# Fitting an antibody to MMP1509

Let's begin with the surface our antibody covers. On the UPF0212 protein MMP1509, from Methanococcus maripaludis, it spans a helix, a loop and neighboring strands, mixing hydrophobic side chains with charged ones.

Here is the target: MGNYHVTLQASYIAKNVEDVEDAIGVAISQIGKLLNKGSLDYVDIDVGLTICPKCGEPIDCVLVVAKTAIVGILLSMKVFNAESPEHAVRIAKSSIGRALKDIPLEDVDVVEI

And here is the starting Fv: VH: QVQLQESGPGLVKPSETLSLTCTVSGFSISGHWWHWVRQAPGKGLEWLGVIGATGYTYYNTPFTSRLTISVDTSKNQFSLKLSSVTAADTAVYYCARNGNSGLGHWGQGTLVTVSS VL: EIVLTQSPDFQSVTPKEKVTITCRASQSVSYNLHWYQQKPDQSPKLLIKHALVLESGIPSRFSGSGSGTDFTLTINSLEAEDAATYYCQQTLNDPRTFGQGTKLEIK

The two are predicted to dock like this:
Amino acid sequence: MGNYHVTLQASYIAKNVEDVEDAIGVAISQIGKLLNKGSLDYVDIDVGLTICPKCGEPIDCVLVVAKTAIVGILLSMKVFNAESPEHAVRIAKSSIGRALKDIPLEDVDVVEI
Amino acid sequence: QVQLQESGPGLVKPSETLSLTCTVSGFSISGHWWHWVRQAPGKGLEWLGVIGATGYTYYNTPFTSRLTISVDTSKNQFSLKLSSVTAADTAVYYCARNGNSGLGHWGQGTLVTVSS
Amino acid sequence: EIVLTQSPDFQSVTPKEKVTITCRASQSVSYNLHWYQQKPDQSPKLLIKHALVLESGIPSRFSGSGSGTDFTLTINSLEAEDAATYYCQQTLNDPRTFGQGTKLEIK
């Protein structure tokens, strides 16, 4: 049995957004509402990073095209008394996935704490 | 509808242990993270630590040797004990609930004075 | 430990003016920066979460911007009731830390 900090990544599609900052705000707000409705107010929300194809530097994981954006969101939580890191990931995916339903999730990181 | 209420002695003698309880009503304490924050008179906010309903804790570095946070799920309460207090520990103590990393619900605060 | 430095420490302001308060982090906190308002003899109240998102029930004259190390809280048309102390808080790393506070008073 161990305790783990699990980070998942979700892709969020924001519609009717004007720019990068607008897309990020909409994504965080809407994900936060879904988590609160699912009683997951302890799940942390952040914006993911991607590599800029021109300069190679890390940039916010956001692409805006014709007022539609894809936003990479990081979701993390602490999972207690898991049998393994893999078990901790399954618990996190099940909990967060139920609240986010149609939003795909992928595990990114698991750290024992 | 969620309400947090701090309770405990308002006066504590130097070198003794400060003990406070936060009673949570309108919401179950289980499955959530509960914080203690304090504010010395005329000063800013200082984060003390956090506890999860399973008893997992994390304390701010200056307090790791003196601070204990505990939870009692049967009473829907969590508690703070700060040992070996001095006048520097005089403050208003707040309990609060985590809300997507920020603190969305706060108790009213209770003043604790450390004096002879 | 991530240190948050607010500017200014104190500002005397006139109603209906635009007011800007800044918070600078000693290292990047991404969007994990939150703003609180505390009126005299009251508990702090969450205003802005994740740098950008207005908490439910907070007037739209409040807004937040920034990411990484530089953050701004803006009050677009100050009301008398906005006289308070404002704090930023980071939640990326434990220990969670607050800025030292910015006190706004009405002229």

Every structure and binding effect I describe is a computational prediction, with no measurement behind it. Numbering runs sequentially along each chain. Antibody residues carry VH or VL, and unprefixed residues belong to the target. Each candidate is compared with its parent, the best design so far.

## The VH loops at D41, Y42 and F80

We start with VH H32N, in CDR-H1, which I'd call neutral for predicted binding. Histidine hydrogen-bonds to D41, whereas the smaller asparagine rests against Y42, which VH W33 lets go. These changes may roughly cancel, and the parent stays.

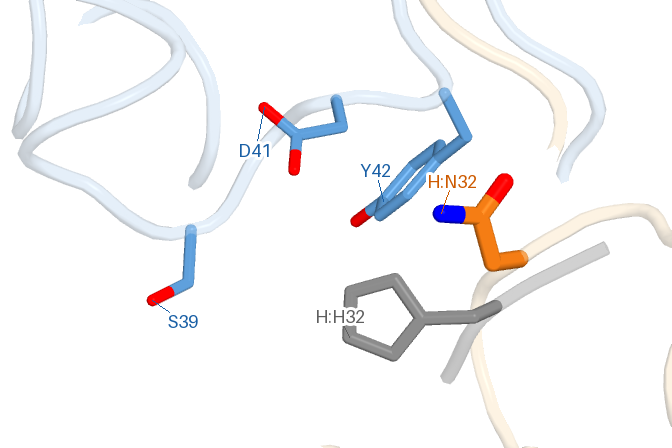
VH H32N beside target S39, D41 and Y42, with the old side chain gray, the new one orange and target residues blue. Each close-up shows one of several predicted models, with close polar atoms joined by dashes; a bond that most other predictions lack is treated as absent in the text.

It seems that VH W33Y and VH Y56I, placed together in the parent, are unfavorable to modelled binding. Tyrosine keeps tryptophan's contacts with Y42, K78 and F80 and bonds to the K78 backbone. Isoleucine, in CDR-H2, keeps F80 and reaches N3 and I113. But VH R97 loses its salt bridge to D41, and I can't divide the blame between the mutations.

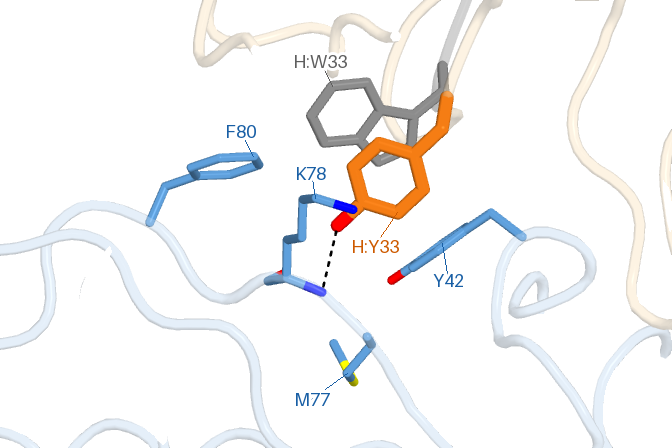
VH W33Y with target Y42, M77, K78 and F80.

Under VH W33Y alone, predicted binding is probably impaired. The smaller ring holds Y42 but gives up K78 and F80. VH Y56 picks up K78, while VL D94 loses its salt bridge there. In this parent, tryptophan's breadth may be hard to replace.

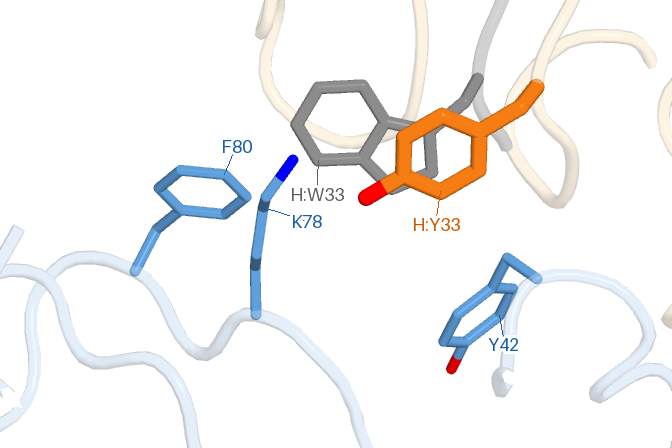
VH W33Y among target Y42, K78 and F80.

For VH H32R, the model expects binding to hold. Arginine turns the hydrogen bond with D41 into a salt bridge, but VH W33 releases Y42 and VL D94 loses its bridge to K78. Matching a charge brings no net gain here, so we keep histidine.

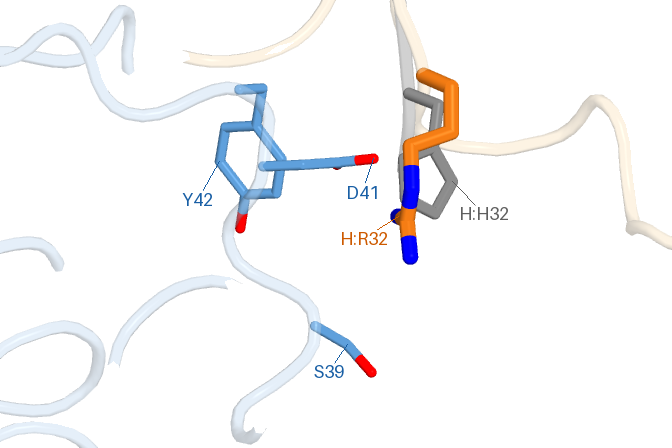
VH H32R near target S39, D41 and Y42.

## CDR-L2 against the helix

Next comes VL V53I, which I'd call a heavy loser for predicted binding. Valine sits against I28 and S29 on the helix. With isoleucine, the model cannot place the antibody reliably. The extra carbon may fit poorly, but such an uncertain structure can't tell us why.

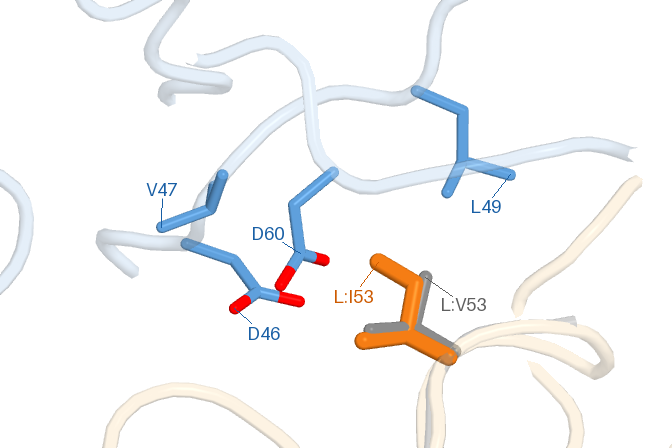
VL V53I, with the old binder overlaid on the new pose, and target D46, V47, L49 and D60.

Placed in the parent, VL H50F seems unfavorable to computed binding. Histidine touches I28 and I45 and hydrogen-bonds to the I45 backbone. Phenylalanine keeps the packing and adds V47, but cannot make that bond. The antibody also shifts, breaking the bridge from VH R97 to D41, so the cost may lie across the interface.

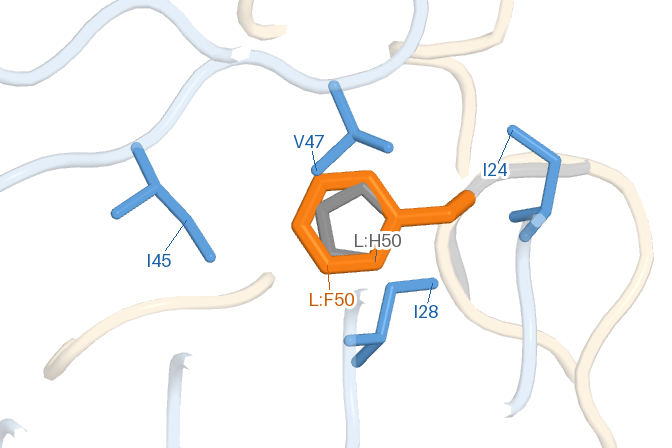
VL H50F, with the old binder overlaid on the new pose, and target I24, I28, I45 and V47.

## The CDR3 loops and their charged partners

Binding under VH R97H is predicted to be impaired. This CDR-H3 arginine forms a salt bridge with D41, and histidine, shorter and mostly uncharged, offers only a hydrogen bond. I infer that D41 prefers a full positive charge from this position.

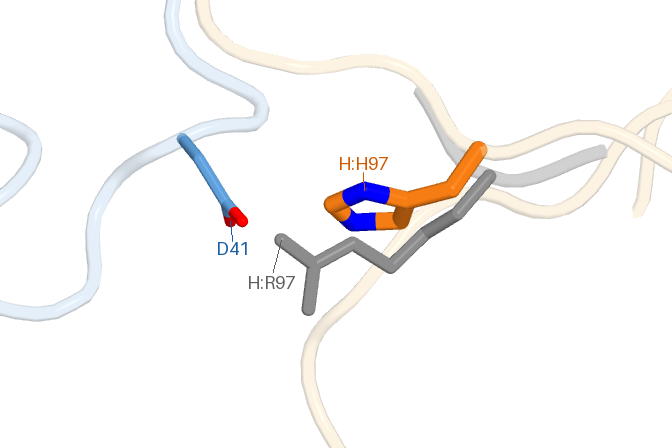
VH R97H and target D41.

For VH G99H with VL D94Q, the model expects binding to fall sharply. In the parent, the glycine only grazes D41 and the aspartate pairs with K78. The candidate has no dependable bound arrangement, so we can't separate added bulk from lost charge. Our parent is still the starting design.

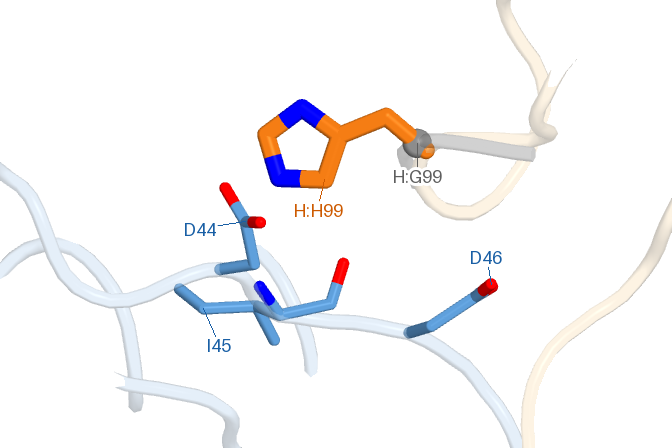
VH G99H, with the old binder overlaid on the new pose, and target D44, I45 and D46.

Now take VH G99E with VH S101N, which I'd call a winner for predicted binding. Glutamate, like glycine, hardly meets D41. Asparagine keeps serine's hydrogen bond to D44 and also packs against it. Meanwhile, K78 trades its bridge with VL D94 for contact with VH Y58. A snugger fit at D44 may help, though neither mutation is tested alone. Both go forward.

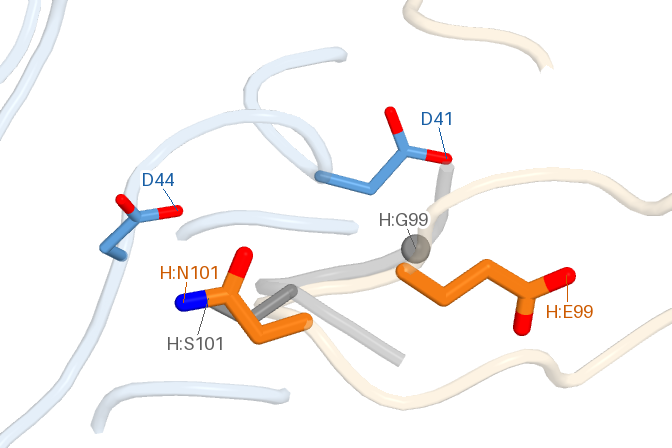
VH S101N and VH G99E with target D41 and D44.

## The VL loops around I24 and I28

It seems that VL V53I, placed in this new parent, is unfavorable to modelled binding. Valine here touches G25, I28 and S29, while isoleucine loses G25. Farther away, D41 loses its bridge to VH R97 and a backbone hydrogen bond from VH N100. Two setbacks in two parents suggest that the helix suits the smaller side chain.

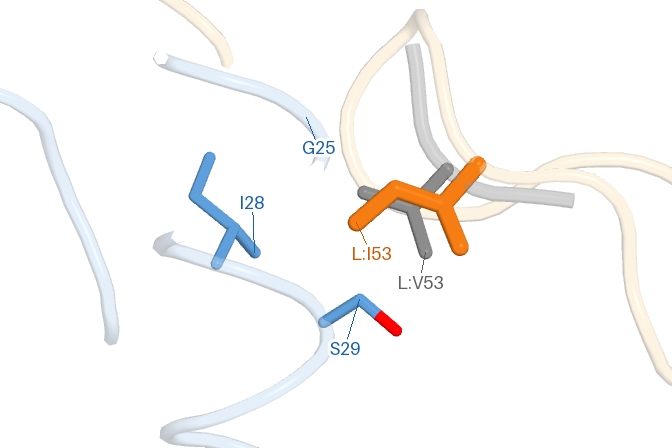
VL V53I against target G25, I28 and S29.

Predicted binding under VL Y31F, in CDR-L1, is preserved. Removing the hydroxyl gives up D60, hydrogen bond included, while the ring stays against I24 and V47. The hydrophobic packing may be what counts. The parent keeps its tyrosine.

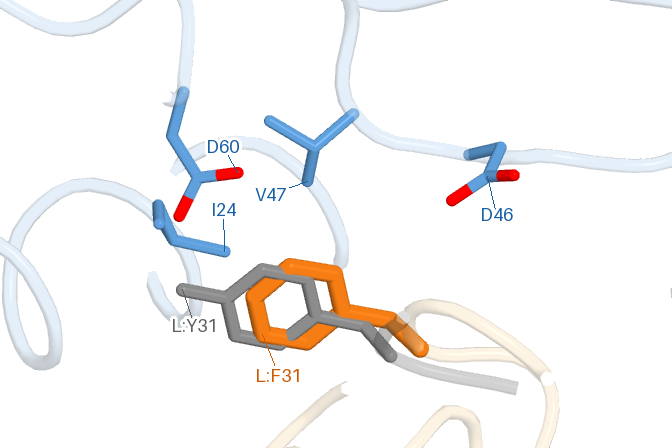
VL Y31F with target I24, D46, V47 and D60.

## Around F80, and across to I45

For VH T54E, in CDR-H2, the model expects binding to rise substantially. Yet threonine and glutamate both merely brush F80. Elsewhere, VH N98 and VH N100 gain hydrogen bonds to the backbones of D41 and L40, respectively, and VL H50 loses its bond to I45. A better hold on the target loop may contribute, but the local contacts don't explain so large a gain. This candidate becomes the parent.

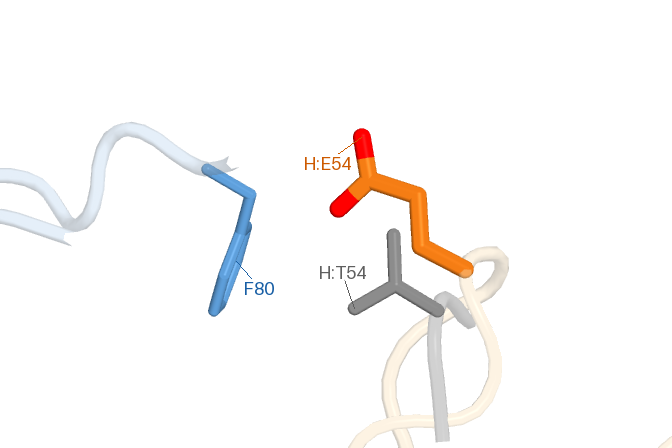
VH T54E beside target F80.

I'd call VH W33V with VL H50F a loser for predicted binding. Tryptophan covers Y42 and F80, whereas valine scarcely reaches Y42. Phenylalanine keeps histidine's packing on I28 and I45. Losing the ring beside Y42 may hurt, but VL H50F was unfavorable alone earlier, so either mutation could be responsible.

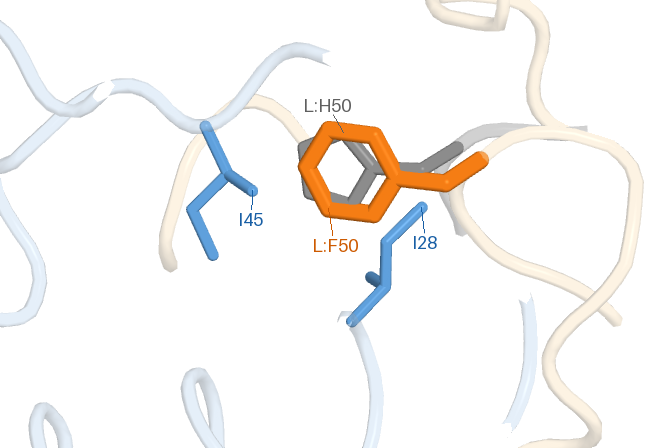
VL H50F with target I28 and I45.

In the same parent, VH Y58F seems inconsequential for computed binding. Either ring lies against K78, suggesting that this CDR-H2 hydroxyl is dispensable. New hydrogen bonds from VH E54 and VH Y56 to N81 bring no evident benefit, and the parent stands.

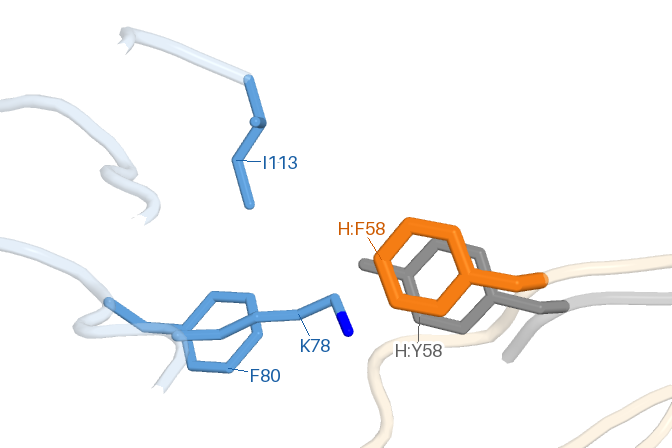
VH Y58F near target K78, F80 and I113.

Under VH W33Y in this parent, predicted binding is slightly improved. Tyrosine keeps Y42 and releases F80, while VH E54 settles against F80 and VH Y56 takes over K78 from VH Y58. Remember that this mutation probably hurt the starting design. Perhaps the changed neighbors now compensate for the smaller ring. We carry it forward.

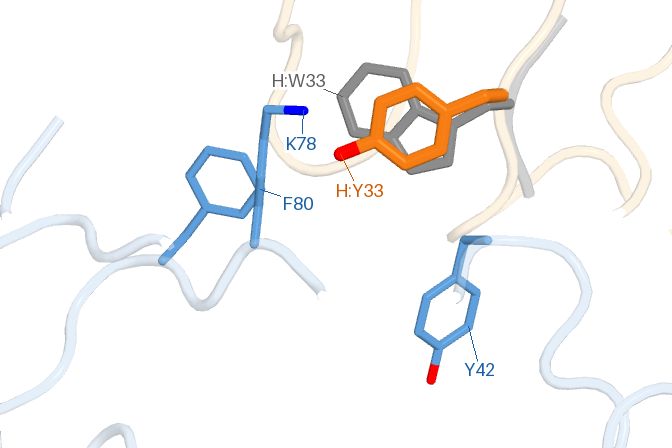
VH W33Y with target Y42, K78 and F80.

## The whole interface

The best design overall combines VH W33Y, VH T54E, VH G99E and VH S101N. It is predicted to bind far better than the start, and its interface is modelled with confidence.

Here is its sequence: VH: QVQLQESGPGLVKPSETLSLTCTVSGFSISGHYWHWVRQAPGKGLEWLGVIGAEGYTYYNTPFTSRLTISVDTSKNQFSLKLSSVTAADTAVYYCARNENNGLGHWGQGTLVTVSS VL: EIVLTQSPDFQSVTPKEKVTITCRASQSVSYNLHWYQQKPDQSPKLLIKHALVLESGIPSRFSGSGSGTDFTLTINSLEAEDAATYYCQQTLNDPRTFGQGTKLEIK

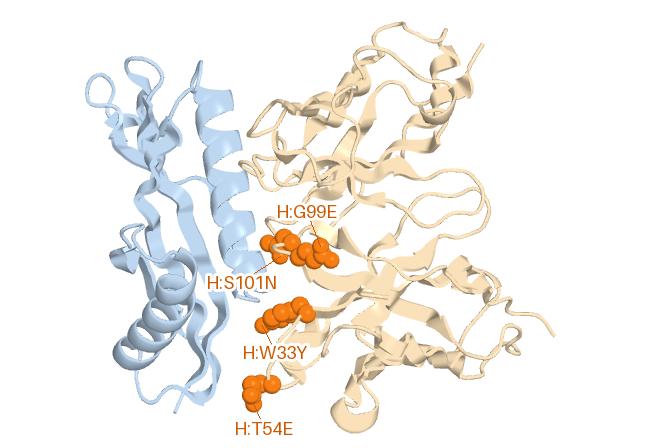
The final complex, with the target pale blue, the binder pale orange and side chains that differ from the start as orange spheres.

So what does this target want? Around D41, the predictions favor a polar grip: arginine at VH 97 for the salt bridge, and asparagines at VH 98 and VH 100 to bond with the loop's backbone. They favor glutamate at VH 99 together with asparagine at VH 101, which meets D44. Along Y42, K78 and F80, they favor aromatic rings at VH 33 and VH 56, and especially glutamate at VH 54, although its role is unclear.

On the light-chain side, the favored arrangement has an aromatic ring at VL 31 against I24 and V47, small polar side chains at VL 30 and VL 32 for D46, histidine at VL 50 and compact valine at VL 53. The predictions argue against isoleucine at VL 53, phenylalanine at VL 50, and changes that cost VH R97 its salt bridge, however attractive their local contacts look.